# Substitutions in a nanobody against a putative acetyltransferase

The target is a putative acetyltransferase: MFHLRQANSADLLRNYEIWRTAVEATHHFLDAANRETIGKMVAEEYLPNAEFTVAVDDHDLPHAFLGTTEHHMDALFVHADSRGMGLGRLLLDSFRAGKDAVTVDVNEQNPDATGFYERLGFKVTSRSELDDQGRPYPILHLRWDRPKG

The starting nanobody binder, numbered sequentially along its chain: EVQLVESGGGLVQPGGSLRLSCAASGRTSRVFSMGWYRQAPGKGRELVAGIGSKTGNTGYADSVKGRFTISRDNAKNTLYLQMNSLRPEDTAVYYCAFGSVGSAGGDLSFKDYWGQGTLVTVSS

Modelled complex:
């Protein structure tokens, strides 16, 4: 049984573990130096300074976290050992509740992520050849619109 | 995009005080950290003080603890550095920088925004 709550400072190490295991399992295109650089920023700057929703088990242990800005999903990560349990959808559904549209960006080189969002009703709207750091990691821009009807 | 403009630098005597300001414009909604860095002649750029844009958590370099205070005014979209008990080794160009989460939401990327710098000279 999983439920959602806001992350707090006690979750910092666990949320880093969630990010680390998820990336190791799915982001083979990142070399070790890039992964270490990103991981340092995640651990030391992003997780301590941003706000997140976490999916926690019956022991209050996080297995997934979601970071958002307005109608955009900045980050969605599920612990590698907890994949396939519907946690990504649980967090996404909570974020989409009450909204007519939301957006997310994914690395083109991670087709599992694109597939996940497309199965949940997102559509690719555009593509950037470079990431925000100017690295040659293409970004797909996805949008979900609430069905009319 | 975020644009940052520093001000408040100048010449000050040892033991004196200055207050630096960093006015931010543009979309700051994805900014999660803000900070002051400095670069003395012939040296690399170093972190002086940082503050979380959402949490308000602060951190300081050991060389400035107890003398410098970072703060922000969200209504004015401005970051401050109060520098007290200034020493000659504090002489540097001071930069503000904002860290934001980038567009790769599922895979995380980060973007830094920097100001042009403001010179602080501590000399008799």
């Amino acid at each position: 049984m999983f439920h959602l709550r806001q992350a707090n400072s006690a979750d910092l190490l666990r949320n880093y573990e969630i990010w680390r295991t998820a990336v190791e399992a799915t982001h083979h295109f990142l070399d070790a130096a890039n992964r270490e650089t990103i991981g340092k920023m995640v651990a030391e700057e992003y997780l301590p300074n941003a706000e997140f929703t976490v999916a926690v088990d019956d022991h209050d242990l996080p297995h997934a976290f979601l970071g958002t800005t307005e109608h955009h999903m900045d980050a969605l990560f599920v612990h590698a050992d907890s994949r396939g349990m519907g946690l990504g959808r649980l967090l996404l559904d909570s974020f989409r509740a009450g909204k007519d549209a939301v957006t997310v960006d994914v690395n083109e080189q991670n087709p599992d992520a694109t597939g996940f969002y497309e199965r949940l009703g997102f559509k690719v709207t555009s593509r950037s050849e470079l990431d925000d750091q100017g690295r040659p990691y293409p970004i797909l821009h996805l949008r979900w619109d609430r069905p009319k009807g | 995009e975020v644009q940052l403009v520093e001000s408040g630098g100048g010449l000050v005597q040892p033991g004196g005080s200055l207050r630096l300001s960093c006015a931010a414009s543009g979309r700051t909604s994805r900014v999660f950290s803000m900070g002051w860095y400095r670069q003395a002649p012939g040296k690399g750029r170093e972190l002086v003080a940082g503050i979380g844009s959402k949490t308000g958590n602060t951190g300081y370099a050991d060389s400035v603890k107890g003398r410098f205070t970072i703060s922000r005014d969200n209504a004015k979209n401005t970051l401050y550095l109060q520098m007290n008990s200034l020493r000659p080794e504090d002489t540097a160009v001071y930069y503000c920088a904002f860290g934001s989460v980038g567009s790769a939401g599922g895979d995380l990327s980060f973007k830094d925004y920097w100001g042009q710098g403001t010179l602080v000279t501590v000399s008799s």

All structures and binding changes here are computed predictions, not measurements.

## Contacts from the three binding loops

True or false: aspartate in place of the binder's Thr55, in CDR2, would boost affinity.

Prediction: False; modelled affinity falls far below that of the starting design, the first baseline. Thr55 rests against the target's Asn49, whereas the variant cannot be placed reliably. A negative charge may be unwelcome here.

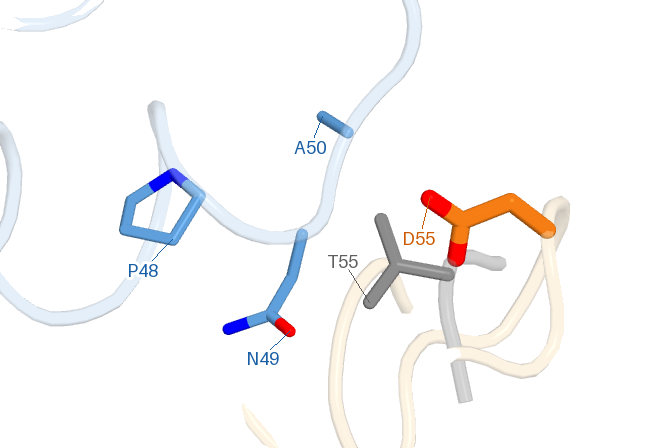
Aspartate in place of Thr55 near target Pro48, Asn49 and Ala50, with the old side chain gray, the new one orange and target residues blue. Here and below, any dashes link polar atoms that lie close in one sampled model; only those that persist from model to model count as bonds in the text.

Is leucine in place of the binder's Ser103, in CDR3, positive, negative or null for affinity?

Prediction: Negative, most likely. Serine lies against target Asp105, with a backbone hydrogen bond to target Asp132. Leucine keeps both and reaches target Val106 and Ile139. Other contacts appear too, but the binder's Asp107 loses its packing against target His27. The contacts alone do not explain the decline.

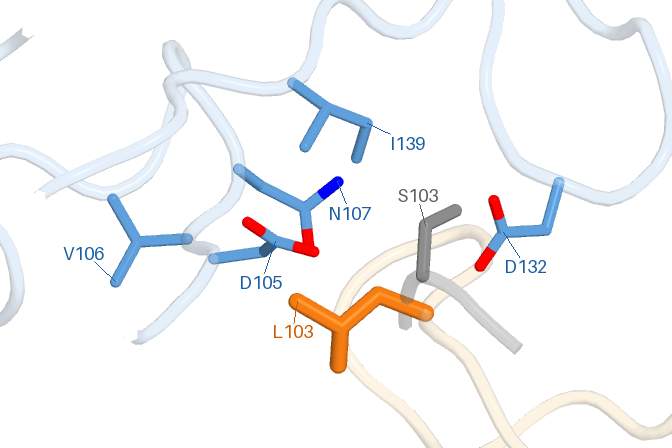
Leucine in place of Ser103 near target Asp105, Val106, Asp132 and Ile139, with the old binder laid onto the new pose.

What verdict would you give tyrosine in place of the binder's Phe110, in CDR3?

Prediction: Unfavourable; computed binding drops steeply. Phenylalanine nestles against target Met41, Val42 and Tyr46, and its backbone hydrogen-bonds to target Gln133. With tyrosine, no dependable complex emerges, perhaps because this largely nonpolar patch cannot accommodate the added hydroxyl.

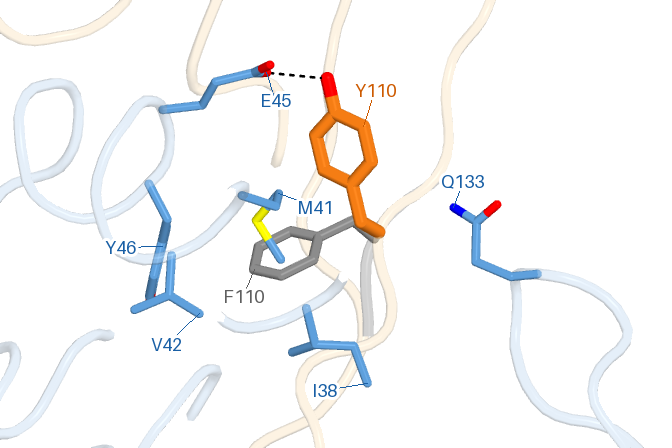
Tyrosine in place of Phe110 near target Met41, Val42, Tyr46 and Gln133.

Relative to the baseline, would histidine in place of the binder's Phe32, in CDR1, raise or lower binding?

Prediction: Lower it greatly, most likely. Phe32 leans on target Glu45 and Tyr46, while the variant's placement is uncertain. The smaller, more polar ring probably makes a poor packing substitute.

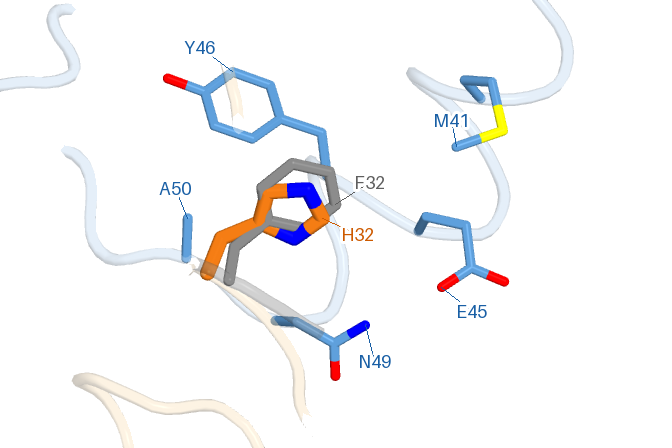
Histidine in place of Phe32 near target Glu45 and Tyr46.

True or false: methionine in place of the binder's Ser109, in CDR3, would boost affinity.

Prediction: False; expected affinity goes down. Serine only grazes target Asp132, while methionine settles against target Asp131. A greasy side chain may be a poor partner for this acidic loop.

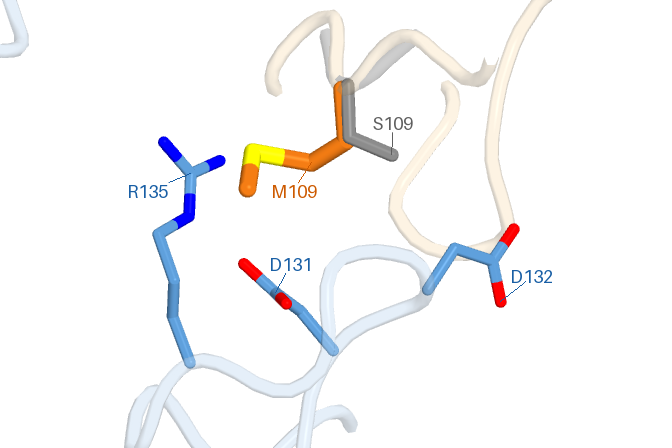
Methionine in place of Ser109 near target Asp131, Asp132 and Arg135.

How would you rate glycine in place of both the binder's Phe32 and its CDR3 Ala104: positive, negative or null?

Prediction: Strongly negative, most likely. The ring that meets target Glu45 and Tyr46 is gone, and no reliable arrangement emerges. Ala104 only skims target Asp74, Asp105, Asn107 and Ile139, so the missing ring is the likelier cause, though this variant cannot separate the two.

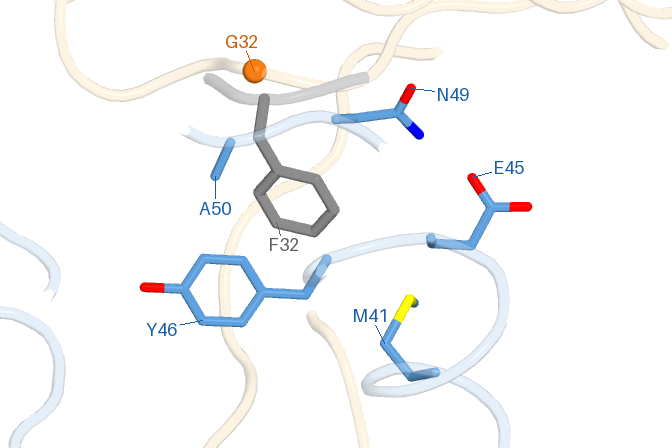
Glycine in place of Phe32 near target Glu45 and Tyr46, with the variant laid onto the earlier design's pose.

## Along CDR3

What verdict would you give lysine in place of the binder's Leu108?

Prediction: Unfavourable; modelled binding falls sharply. Leucine sits against the target's aromatic Tyr46 and Phe77, and the lysine variant has no trustworthy placement. Burying a charge beside these rings would probably be costly.

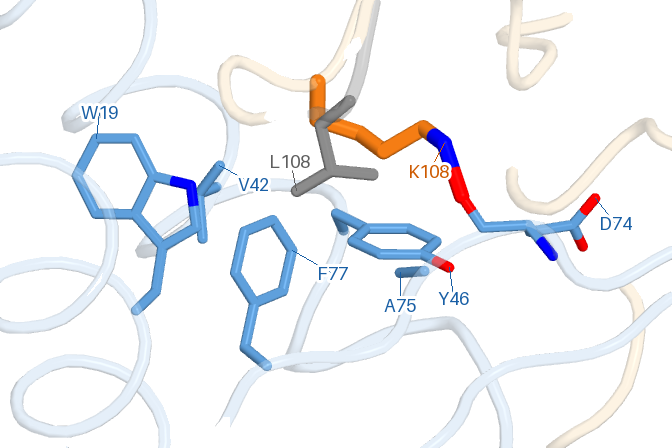
Lysine in place of Leu108 near target Tyr46, Asp74 and Phe77.

Would glutamate in place of the binder's Leu108 raise or lower binding relative to the baseline?

Prediction: Lower it by a wide margin, most likely. Leucine's packing against target Tyr46 and Phe77 again gives way to an uncertain complex. That both charges fare badly suggests a need for nonpolar character.

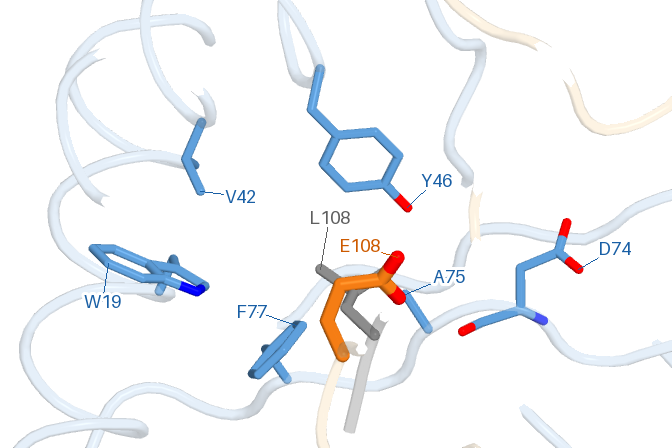
Glutamate in place of Leu108 near target Tyr46, Asp74 and Phe77.

True or false: isoleucine in place of the binder's Ser103 would improve affinity.

Prediction: False; computed affinity declines. Serine meets target Asp105 and Asp132, but isoleucine's contacts cannot be assigned with confidence. Together with leucine, it suggests that purely nonpolar bulk suits these acidic neighbours poorly.

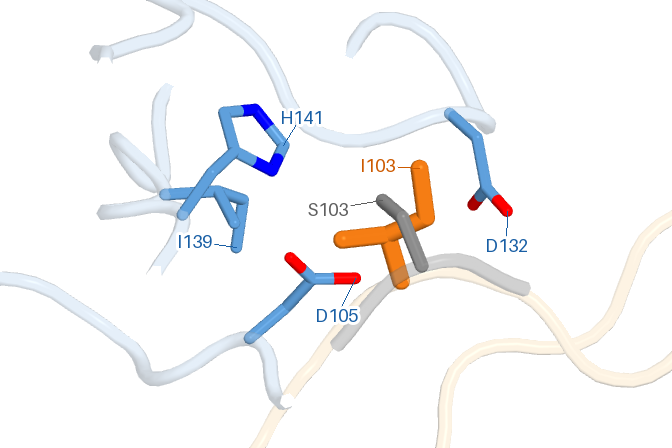
Isoleucine in place of Ser103 near target Asp105, Asp132 and Ile139.

## The target's helix around Met41 and Glu45

Is phenylalanine in place of the binder's Asp112, in CDR3, positive, negative or null for affinity?

Prediction: Null, most likely, so the baseline stands. Aspartate just brushes target Met41, and phenylalanine lies more fully against it. This contact may be too peripheral to matter.

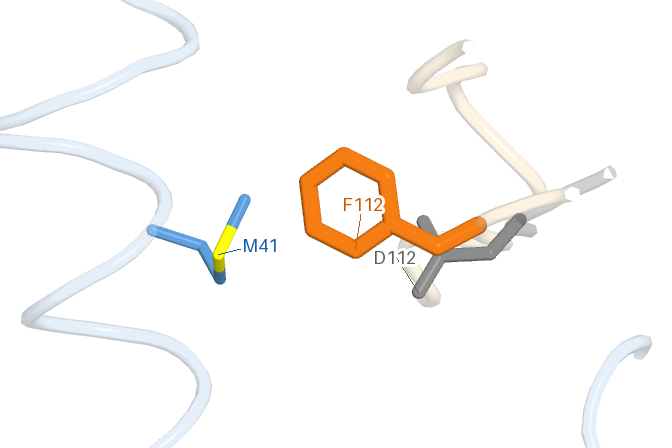
Phenylalanine in place of Asp112 near target Met41.

What verdict would you give isoleucine in place of the binder's Phe32?

Prediction: Unfavourable; expected binding is far weaker. The ring against target Glu45 and Tyr46 is removed, and the binder's position becomes doubtful. Since isoleucine is also hydrophobic, phenylalanine's size and flat shape probably count.

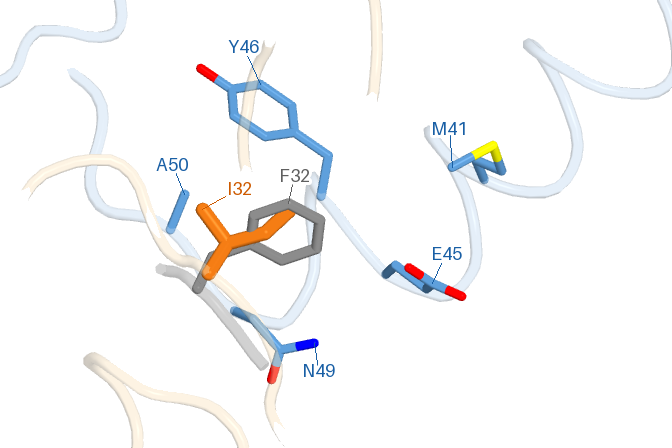
Isoleucine in place of Phe32 near target Glu45 and Tyr46.

Relative to the baseline, would arginine in place of the binder's Ser33, in CDR1, raise or lower binding?

Prediction: Raise it, most likely. Serine scarcely reaches target Glu45 and Asn49, whereas arginine lies against Glu45 and forms a salt bridge with it. The charge pair seems to outweigh the lost packing between binder Thr55 and target Asn49. This variant becomes the baseline.

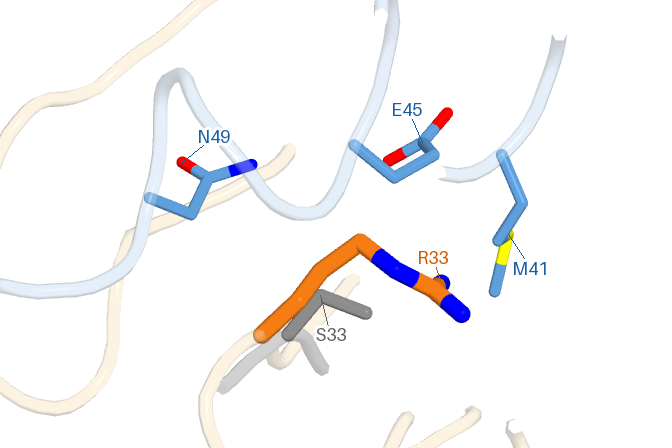
Arginine in place of Ser33 near target Met41, Glu45 and Asn49.

## The target's loops around His27 and Asp132

True or false: valine in place of the binder's Asp107, in CDR3, would boost affinity.

Prediction: True; modelled affinity goes up, and valine is carried forward. Aspartate touches and hydrogen-bonds to target His27. Valine instead meets target Phe29, Leu30 and Asn107, and the backbones of binder residues 106 and 107 both hydrogen-bond to that asparagine. Elsewhere, binder Phe32 gains target Ala50, while binder Gly105 loses a backbone bond with target Asp105 and binder Leu108 loses target Val42. The new hydrophobic fit plausibly repays these losses.

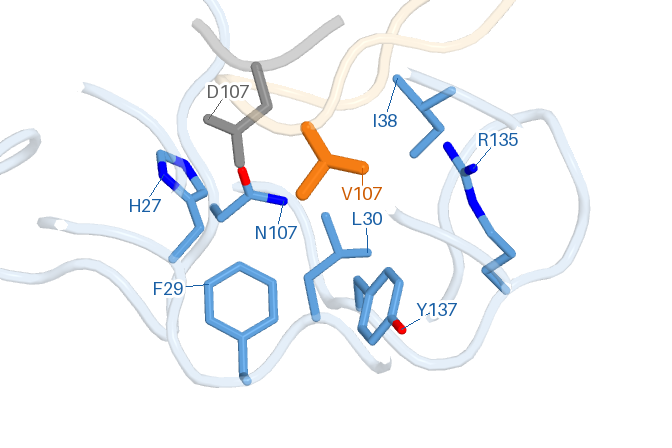
Valine in place of Asp107 near target His27, Phe29, Leu30 and Asn107.

How would you rate isoleucine in place of the binder's Ser109: positive, negative or null?

Prediction: Negative, most likely, so serine stays. In this baseline it hydrogen-bonds to target Asp132 and Gln133. Isoleucine presses against both and target Asp131, but lacks a hydroxyl. As with methionine, nonpolar bulk appears mismatched to this polar loop.

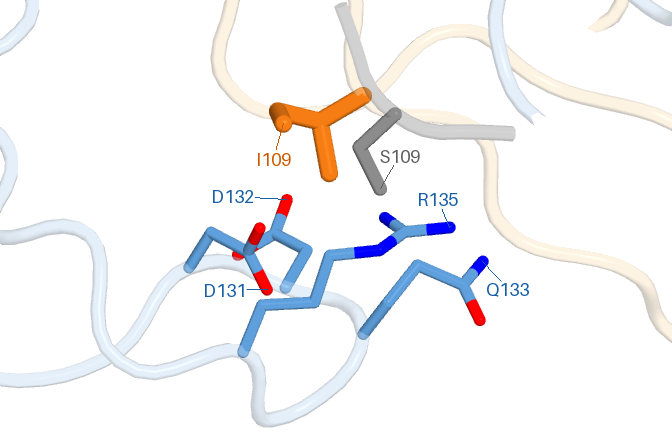
Isoleucine in place of Ser109 near target Asp131, Asp132 and Gln133.

## The target's strands and their surroundings

What verdict would you give proline in place of the binder's Arg30, in CDR1?

Prediction: Unfavourable; computed binding drops heavily. Arginine rests on target Thr69 and His72, hydrogen-bonding to the latter, while proline meets target Asp74 instead. Binder Arg27 also loses its salt bridge to target Glu70, binder Arg33 its packing against target Glu45, and binder Ser103 its hydrogen bond to target Asp105. Such scattered losses suggest that proline's rigid backbone shifts the loop and its neighbours.

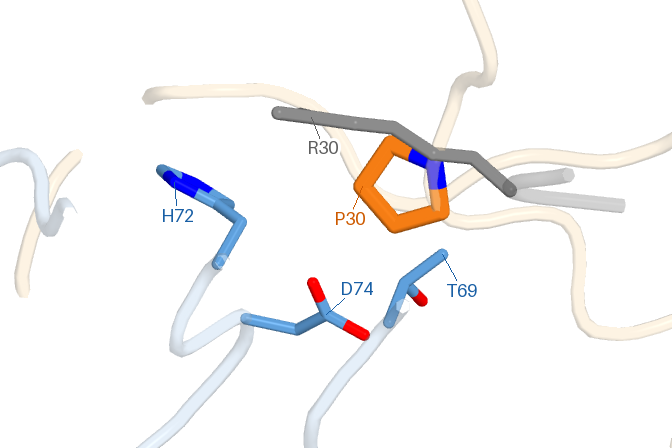
Proline in place of Arg30 near target Thr69, His72 and Asp74.

Would arginine in place of the binder's Ser103 raise or lower binding relative to the baseline?

Prediction: Raise it, most likely. Serine's hydrogen bond to target Asp105 becomes a salt bridge with packing, and a backbone hydrogen bond to target Asp132 remains, although binder Arg30 lets go of target His72. Unlike leucine or isoleucine, arginine complements the acidic surroundings, which probably explains the difference. It joins the baseline.

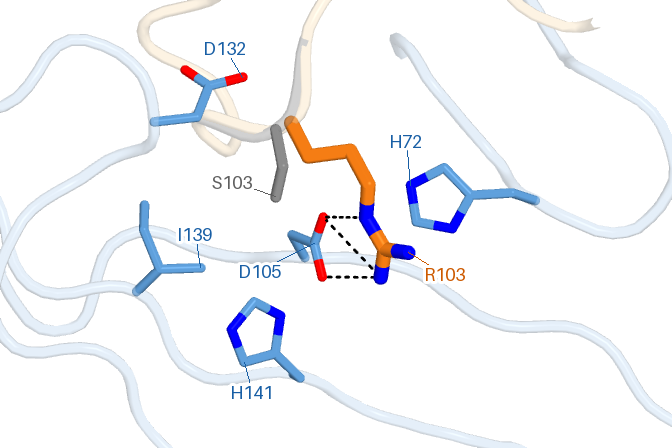
Arginine in place of Ser103 near target His72, Asp105 and Asp132.

True or false: glutamine in place of the binder's Arg33, together with alanine in place of its CDR3 Gly106, would boost affinity.

Prediction: False; expected affinity plunges. Glutamine reduces the salt bridge with target Glu45 to a hydrogen bond. Alanine touches target His27 but lacks glycine's backbone bond to target Asn107, against which binder Val107 also stops packing. Either substitution, or both, could be responsible, and neither is kept.

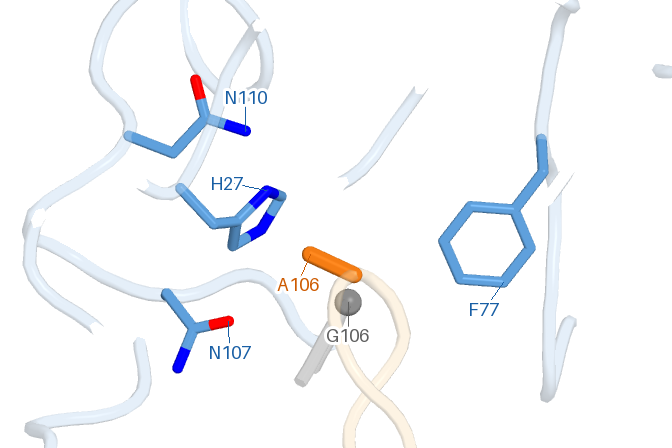
Alanine in place of Gly106 near target His27, Phe77 and Asn107.

Is leucine in place of the binder's Gly99, together with threonine in place of its Gly105, positive, negative or null for affinity?

Prediction: Positive, most likely, and both CDR3 substitutions are kept. Gly99 has no consistent contact, whereas leucine reaches target Met41 and Glu45. Gly105 only skims the target, whereas threonine fits against target Met73, Asp74, Ala75 and Val104 and hydrogen-bonds to the backbone of target Asp105 through both backbone and side chain. Both seem to fill unused space, but their contributions cannot be separated.

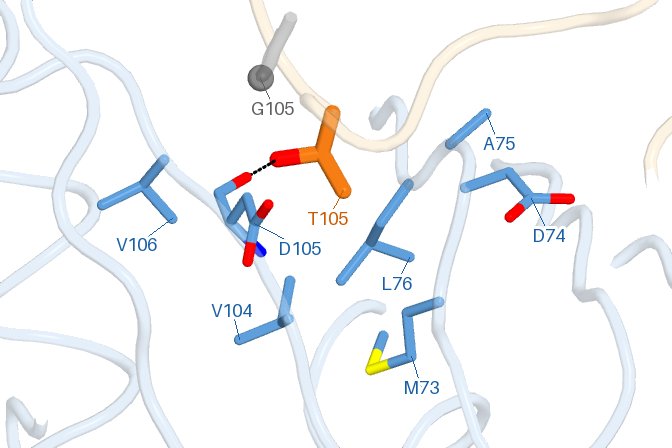
Threonine in place of Gly105 near target Met73, Asp74, Ala75, Val104 and Asp105.

## The whole interface

The best design carries Arg33, Leu99, Arg103, Thr105 and Val107. It has a confidently modelled interface and is predicted to bind far better than the starting nanobody.

Its sequence: EVQLVESGGGLVQPGGSLRLSCAASGRTSRVFRMGWYRQAPGKGRELVAGIGSKTGNTGYADSVKGRFTISRDNAKNTLYLQMNSLRPEDTAVYYCAFLSVGRATGVLSFKDYWGQGTLVTVSS

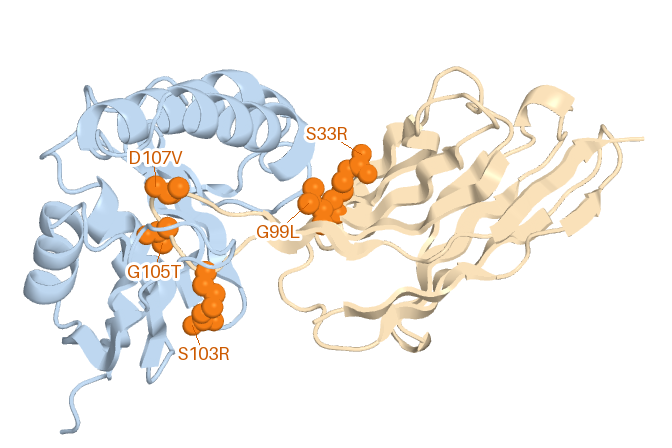
The final complex, with the target pale blue, the binder pale orange and side chains that differ from the start as orange spheres.

The predictions favour a hydrophobic core of binder Phe32, Leu108 and Phe110 around target Tyr46, with binder Val107 against target Phe29 and Leu30. Around it, they favour arginines at binder positions 30, 33 and 103, paired in the final model with target Asp74, Glu45 and Asp105 respectively. Binder Leu99 and Thr105 are favoured as a pair, as is keeping the small, polar Thr55 and Ser109.

In the binder, the predictions argue against charge at 108, aspartate at 55, tyrosine at 110, proline at 30 and nonpolar bulk at 103 or 109. They also disfavour giving up Phe32, or losing Arg33 and Gly106 together.